# Binder design against flavodoxin

The target is flavodoxin from the Terrabacteria group.

Target sequence: MQVKILYTSLTGNTQEAVDVLSDALENIDAEVVAFDADDGIAADEFFSDGDAYVLASYTDGEGELPDGMLDLADDLADIDLNGLPVAVLGTGDTSYEYFCGAVDELEKLVQQAGGQLIAPSVKIEMAPDDAACAAIAQFAQTLVTQAQNLSEN

Starting minibinder: MLEEILRALGGYPEDRRAVLELVRRFYRALAAGDLAEMRRVKREYFRFYMALAADPSIPKAVRRAPRPMLRGLRAEEREVLRRRGIPLAD

Backbone model:
């Protein structure tokens, strides 16, 4: 099973969360391929040839998608995900009114494009602590289980 | 930058007006030192951009035209935060 991750990180918090997720997925025998959104992969290239897809993002200011996710947002208007299994993970700061609002924006974009959200999104304050790492591990298990169920049906 | 955006929105007068009004409000707030209003206008501009970007009936070049200004508003906000000693957060 291959899980593809598209992420953007400003201060390293999201990168650390992606590292924790990648380790958790590999511990349950999933192959992980991670893409930095700043490298410019097109959405139709990212959403191909994987068994499940993860979007991982921080939030800019009050609930905004960061610069690194704007290309994805534009591309999703023109593509049909056709039920592809997607899940969302994000980092944020609870001092803002719209904590992890980029997660909410990505969920909407995925569903509007016809994708299927197959795991509850994970919202992490700053860098992952022990509780966040446990939540990421559960997210990884749910993601793999649901992707396997979809491939069998 | 603004002239190019308004030109690209030439067939979309409501969207042109929205860009112009939001940009005017932002720079008025910047001149007044009103960080709360700057942030509110920036979020309104982001919402405007997302609505435009999500509309497949609009050509891609038109949908993307307001993006450089969003980045410009973000840069202005970051500079104000830096001057006030407020750390960047996600």
């Amino acid at each position: 099973m291959q899980v593809k991750i598209l992420y953007t990180s400003l201060t390293g918090n999201t990168q650390e969360a992606v590292d924790v997720l990648s380790d958790a997925l590999e511990n349950i025998d999933a192959e992980v391929v991670a893409f930095d959104a700043d490298d410019g992969i097109a959405a139709d290239e990212f959403f191909s040839d994987g068994d499940a897809y993860v979007l991982a993002s921080y939030t800019d200011g009050e609930g905004e998608l960061p610069d690194g996710m704007l290309d994805l947002a534009d591309d999703l208007a023109d593509i049909d995900l056709n039920g592809l299994p997607v899940a969302v993970l994000g980092t944020g700061d609870t001092s803002y009114e719209y904590f992890c609002g980029a997660v909410d924006e990505l969920e909407k974009l995925v569903q509007q494009a016809g994708g299927q959200l197959i795991a509850p999104s994970v919202k992490i304050e700053m860098a992952p602590d022990d509780a966040a790492c446990a939540a990421i591990a559960q997210f990884a298990q749910t993601l793999v289980t649901q992707a396997q169920n979809l491939s069998e049906n | 930058m603004l002239e190019e955006i308004l030109r690209a929105l030439g067939g979309y007068p409501e969207d042109r007006r929205a860009v112009l009004e939001l940009v005017r409000r932002f720079y008025r707030a910047l001149a007044a030192g009103d960080l709360a209003e700057m942030r509110r206008v920036k979020r309104e501009y982001f919402r405007f951009y997302m609505a435009l970007a999500a509309d497949p009936s609009i050509p891609k070049a038109v949908r993307r035209a307001p993006r450089p200004m969003l980045r410009g508003l973000r840069a202005e906000e970051r500079e104000v935060l830096r001057r006030r000693g407020i750390p960047l957060a996600d």

All structures and binding effects here are computed, and only experiments could confirm them.

## Design 1

What do the binder changes Y49E and D90N do to predicted binding?

Result: They weaken it, and the starting design remains the running best.

The binder's Y49, in helix 3, rests against target L70 and hydrogen-bonds to D74, while its C-terminal D90 touches target Y58. The variant has no dependable pose, so its new contacts are unknown. A glutamate at 49 may be repelled by D74, though its effect cannot be separated from that of D90N.

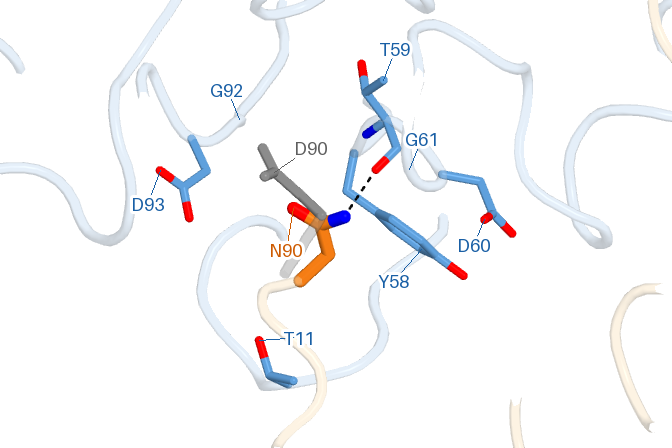
D90N near target Y58, T59 and D93, with the old side chain gray, the new one orange and target residues blue. Here and below, any dashes link polar atoms that lie close in one sampled model; the text goes by what most predictions agree on, which may be fewer bonds.

## Design 2

Suppose K42R and R63L were present. Would the binder be predicted to bind more poorly?

Result: Yes, far more poorly. Both changes are dropped.

The binder's K42 in helix 3 forms a salt bridge with target E64, and R63 in helix 4 forms one with target D78. No reliable pose emerges for the variant. Arginine keeps the charge at 42, but leucine cannot pair with an aspartate, making R63L the more obvious suspect.

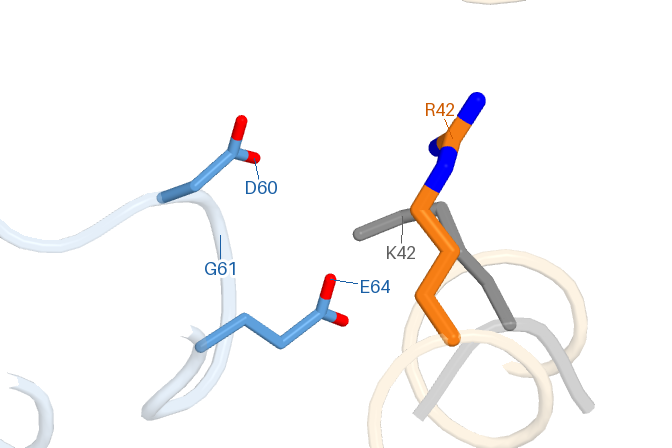
K42R near target D60, G61 and E64, with the variant overlaid on the earlier design's pose.

## Design 3

Is modelled binding tighter or looser after L20I, P56R and D90T?

Result: Tighter. This becomes the running best.

In the binder's loop after helix 3, P56 only grazes target A77 and D78, whereas R56 hydrogen-bonds to the backbone of A77. Proline has no hydrogen-bond donor, so this is a plausible source of the gain. At the tail, T90 exchanges the contact with target Y58 for faint touches around it, and position 20 in helix 2 has no lasting contact either way. The design advances despite losing the contact of binder Y49 with target L70 and the bridge from binder R78 to target D60.

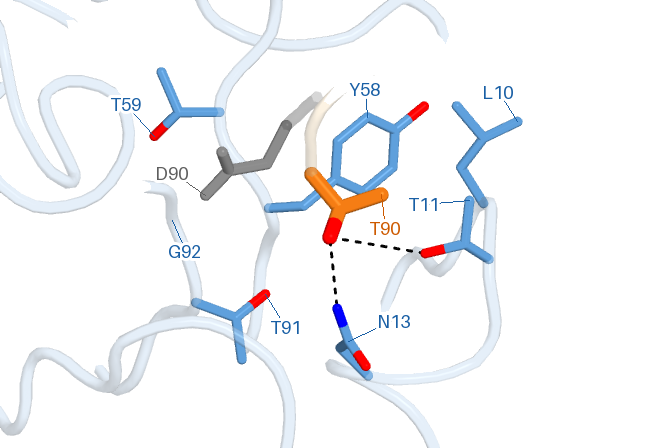
D90T near target L10, T11, N13 and Y58.

## Design 4

If we make I58A and L70F, do we lose predicted affinity?

Result: No, we gain it, and both changes carry forward.

The binder's L70, in helix 4, hardly reaches target E64 and L70, but F70 sits against both. The larger ring probably fills that space better. Loop position 58 has no lasting contact before or after. Elsewhere, binder R56 adds a hydrogen bond to the target's L76 backbone, R63 meets target A77 and R78 regains target D60. In exchange, binder K42 loses a bridge to D60, and M50 leaves target L65 and L109.

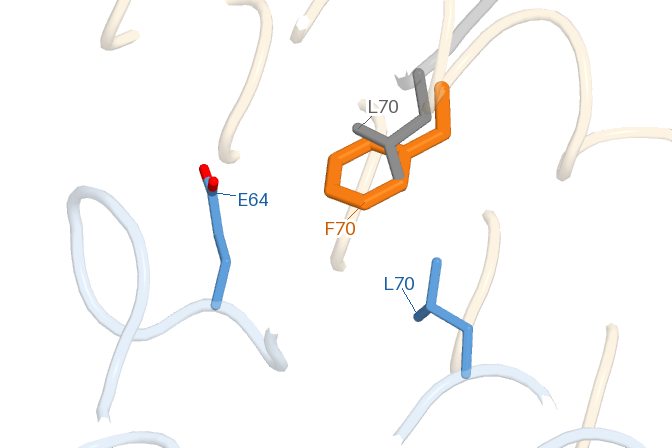
L70F beside target E64 and L70.

## Design 5

Give a verdict on R47K and R63F: tighter, looser or the same predicted binding?

Result: Much looser. Design 4 remains the running best.

The binder's R47, in helix 3, bridges to target E105, although the like-charged K108 is nearby. Binder R63 lies against target A77 and bridges to D78. The variant's placement is too uncertain to give contacts. As in design 2, a hydrophobic residue replaces R63, which suggests that its charge matters, but both designs carry a second change.

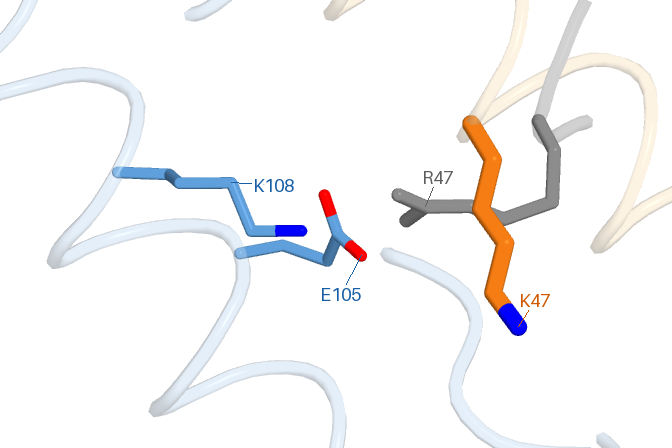
R47K near target E105 and K108, with the variant overlaid on the earlier design's pose.

## Design 6

What do F46M, R64H and R74K do to computed binding?

Result: They weaken it greatly, and none is kept.

The binder's F46, in helix 3, nestles against target E64, L65 and E105. In helix 4, R64 touches target D74 and bridges to D75, while R74 bridges to target D60, E64 and D67 and hydrogen-bonds to the L65 backbone. The variant finds no convincing pose. Any of the changes could contribute: methionine lacks the flat ring, histidine is mostly uncharged, and lysine cannot spread hydrogen bonds as widely as arginine.

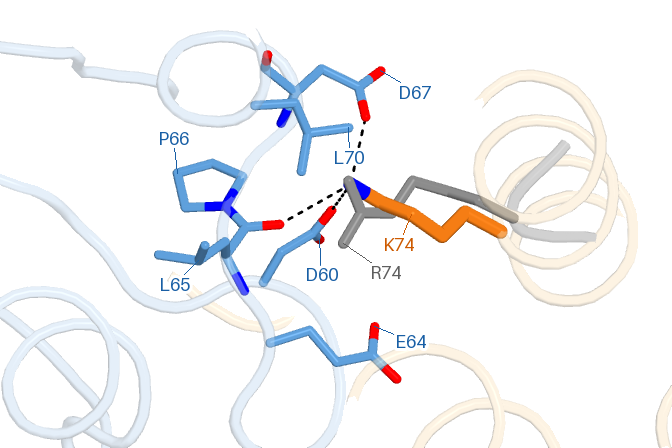
R74K near target D60, E64, L65 and D67.

## Design 7

Suppose Y12R and A51R were present. Would we expect a poorer binder?

Result: No, the prediction is for a better one. It becomes the running best.

Neither position 12, in a loop, nor 51, in helix 3, holds a contact with the target before or after. Nearby, binder Y49 settles against target L70 and D74, and M50 returns to target L65. Extra positive charge may suit this acidic target, but direct contacts do not explain the gain.

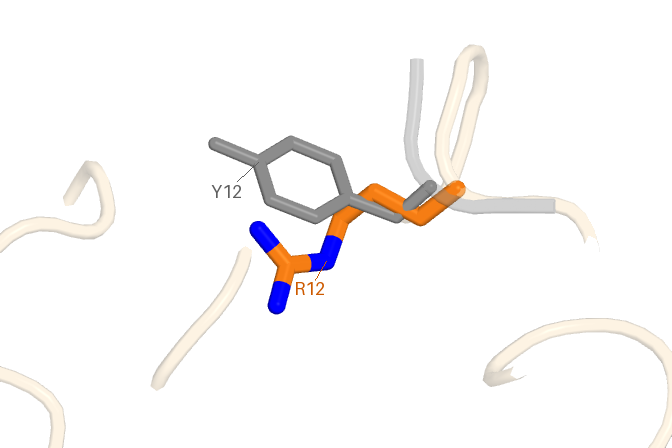
Y12R, with no target residue close enough to be drawn.

## Design 8

Is predicted binding tighter or looser after R78P, L88Q and T90D?

Result: Far looser. Design 7 stays the running best.

The binder's R78 bridges to target D60 and D67, whereas P78 holds no contact and may also distort helix 4. In the tail, Q88 brushes target G92, D93 and M126, where leucine had no lasting contact. Binder T90 touches target L10 and T11, and D90 extends this into a hydrogen-bond network from S9 to T14. However, the pose shifts: binder R39 meets target E62, Y49 loses target D74 and F70 loses target L70. The tail's new bonds appear not to offset the losses along the helices.

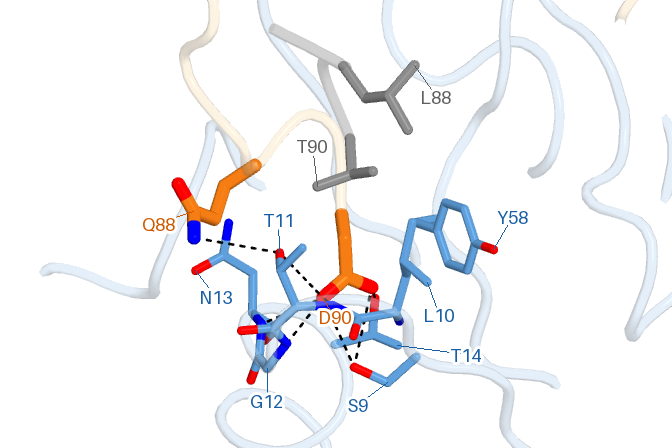
T90D and L88Q, shown with target S9 through T14 and Y58.

## Design 9

If we make A53Q, S57R and T90D, do we lose modelled affinity?

Result: Yes, it falls, and the changes are dropped.

In the binder's helix 3, A53 only skims the target, while Q53 presses against target A73 and D74 and hydrogen-bonds to D74. Loop position 57 stays out of contact, and D90 touches target Y58 in place of threonine's L10 and T11. Binder Y49, M50 and R63 lose their contacts with target L70, L65 and A77, respectively. The longer glutamine may disturb its neighbours' fit, although it is not tested alone.

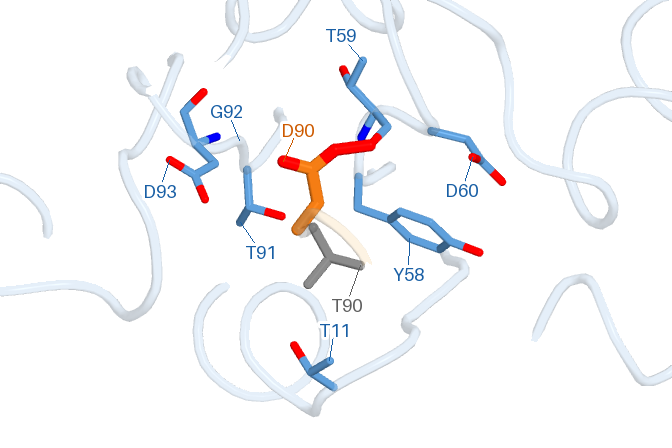
T90D near target T11, Y58 and D93.

## Design 10

Give a verdict on R43K, R67Y and R74K: tighter, looser or the same computed binding?

Result: Much looser. Design 7 is still the running best.

The binder's R43, in helix 3, lies against target E62 and Y98 and hydrogen-bonds to the E62 backbone. In helix 4, R67 touches target L70 and bridges to D71 and D74, while binder R74 engages target D60, E64, L65 and D67. No trustworthy pose remains. Tyrosine removes a charge and the lysines offer fewer donors, so all could plausibly contribute.

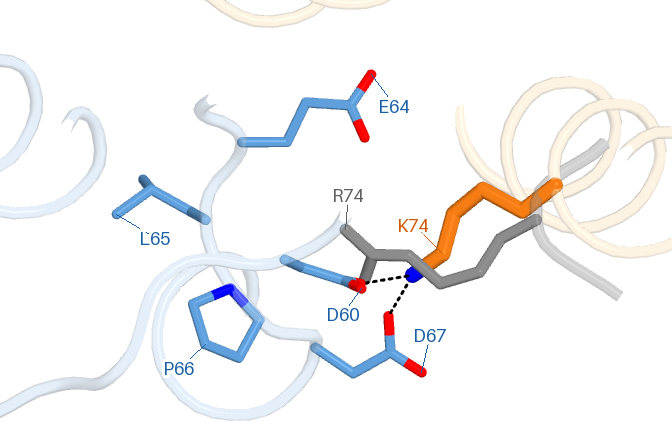
R74K near target D60, E64 and D67.

## Design 11

What do R64K, R71V and G72R do to predicted binding?

Result: They strengthen it, giving a new running best.

All lie in the binder's helix 4. K64 keeps arginine's contact with target D74 but loses the bridge to D75, which binder K60 picks up. V71 only brushes target L70, where arginine made fuller contact, and position 72 stays out of contact. Binder Y49 also loses its close fit against target L70 and D74. These contacts do not readily explain the gain, though replacing glycine may steady the helix.

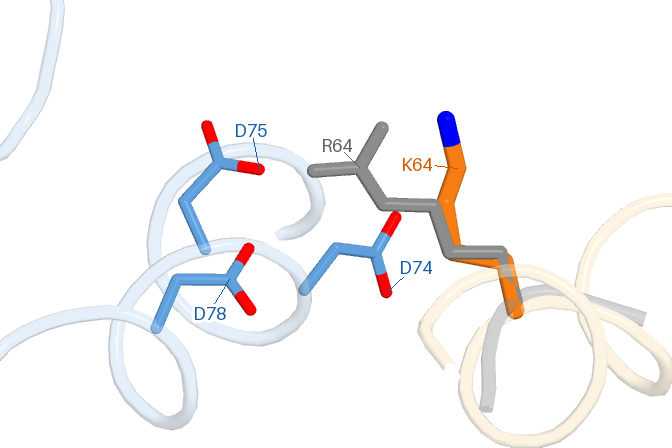
R64K near target D74, D75 and D78.

## Design 12

Suppose F46Y and S57R were present. Would modelled binding be poorer?

Result: Yes, it would. Design 11 remains the running best.

The binder's Y46 still touches target E64 and E105 and adds hydrogen bonds to E105 and the L65 backbone. It loses phenylalanine's snug contact with L65, however, and binder K42 no longer rests against target E64. R57, like serine, holds no contact. The new hydrogen bonds may not repay the cost of burying a hydroxyl, though S57R could also play a part.

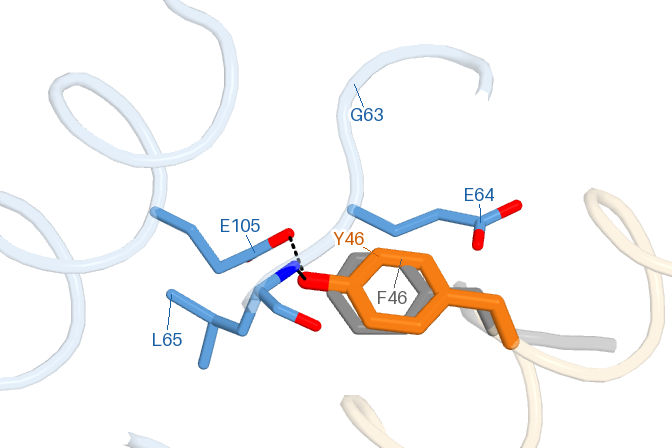
F46Y near target E64, L65 and E105.

## Design 13

Is binding expected to be tighter or looser after F46E, K64G and R78Q?

Result: Far looser. None of the changes carries forward.

The variant cannot be placed reliably, but the old contacts suggest reasons. Binder E46 puts a negative charge where the ring sat against target E64, L65 and E105. G64 removes the side chain touching target D74 and may loosen helix 4. Q78 lacks the charge that paired with target D60 and D67.

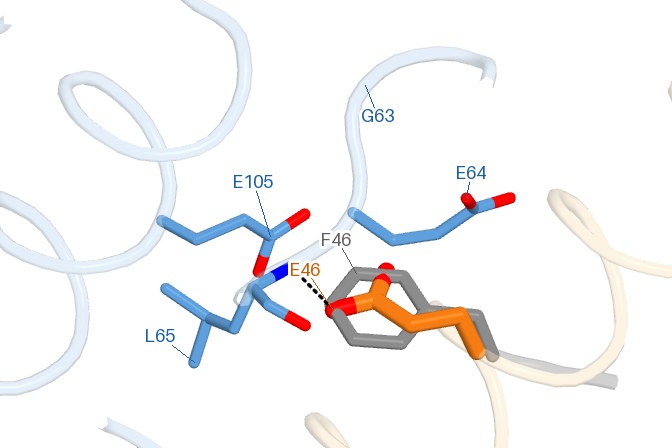
F46E near target E64, L65 and E105.

## Design 14

If we make R56P, F70L and T90D, do we lose predicted affinity?

Result: Yes, it falls sharply. Design 11 stays the running best.

Each change restores a starting residue. The binder's R56 hydrogen-bonds to the backbone of target L76, A77 and I79, while P56 holds no contact. Binder L70 keeps target L70 but loses E64. D90 turns threonine's faint touches into hydrogen bonds with target T11, N13 and T91, and binder K42, M50 and R67 gain contacts with target D60, L109 and D71, respectively. These gains apparently count for less than what R56 and F70 provide.

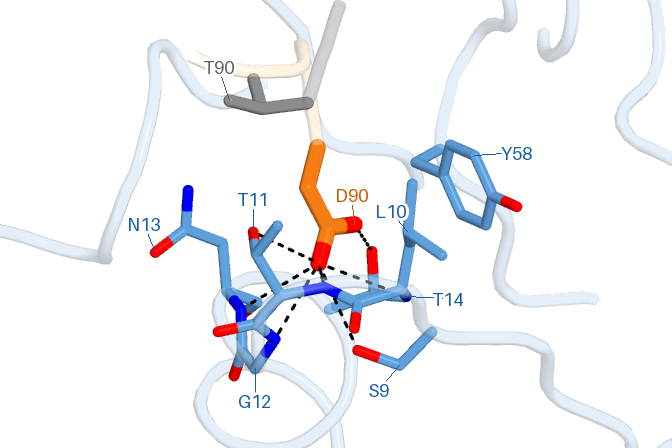
T90D near target T11, N13 and Y58.

## Design 15

Give a verdict on F46Y, R63E and F70Y: tighter, looser or the same modelled binding?

Result: Much looser, so the changes are dropped.

The binder's E63 replaces the bridge to target D78 with a like-charge encounter, a likely penalty. Y46 hydrogen-bonds to the target's L65 backbone but loses the ring's fit against L65 and E105. Y70 keeps target L70 and hydrogen-bonds to E64 instead of resting against it. Binder M50 also loses target A73, K60 loses D75 and R74 loses E64.

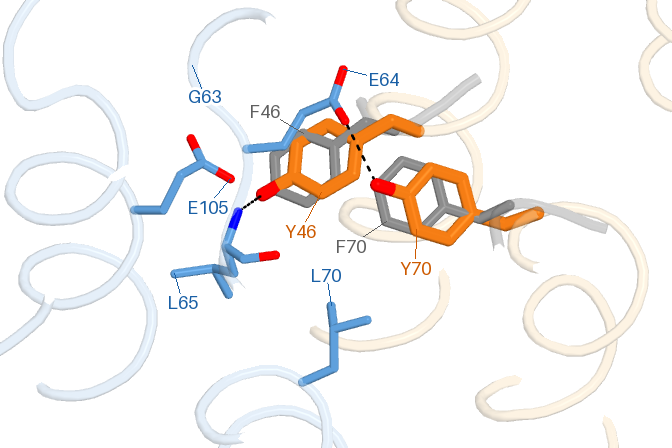
F46Y and F70Y near target E64, L65, L70 and E105.

## What the predictions favor

Design 11 is the best overall, with a confidently modelled interface and far better predicted binding than the start.

Final sequence: MLEEILRALGGRPEDRRAVIELVRRFYRALAAGDLAEMRRVKREYFRFYMRLAADRSAPKAVRKAPRPMFVRLRAEEREVLRRRGIPLAT

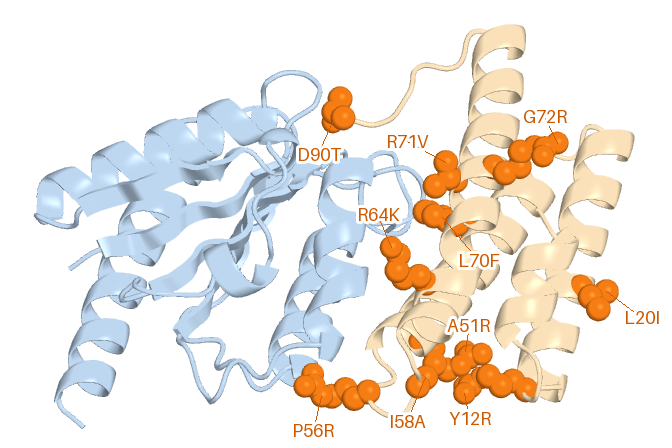
The whole final complex, with the target pale blue, the binder pale orange and side chains that differ from the start as orange spheres.

Because changes come in groups, these preferences are inferences. The predictions favor positive side chains along binder helices 3 and 4, facing the target's acidic surface. R74 and R78 serve the cluster around target D60 and D67, while K60, R63 and R67 cover target D71, D74, D75 and D78. Binder K42 pairs with target E64, R43 with the E62 backbone and R47 with E105. Arginine is preferred at 74, whereas lysine is tolerated at 64.

Among these charges, the predictions favor phenylalanine at binder positions 46 and 70, with M50 against target L65 and A73, and Y49 bonding to D74. In the loop, R56 supplies donors to the target backbone around A77.

They disfavor designs that put acids at binder positions 46, 49 or 63, remove the charge at 63, 67 or 78, or add a hydroxyl to the ring at 46. Extra hydrogen bonds from an aspartate at the tail do not rescue designs that give up contacts in the helices and the loop between them.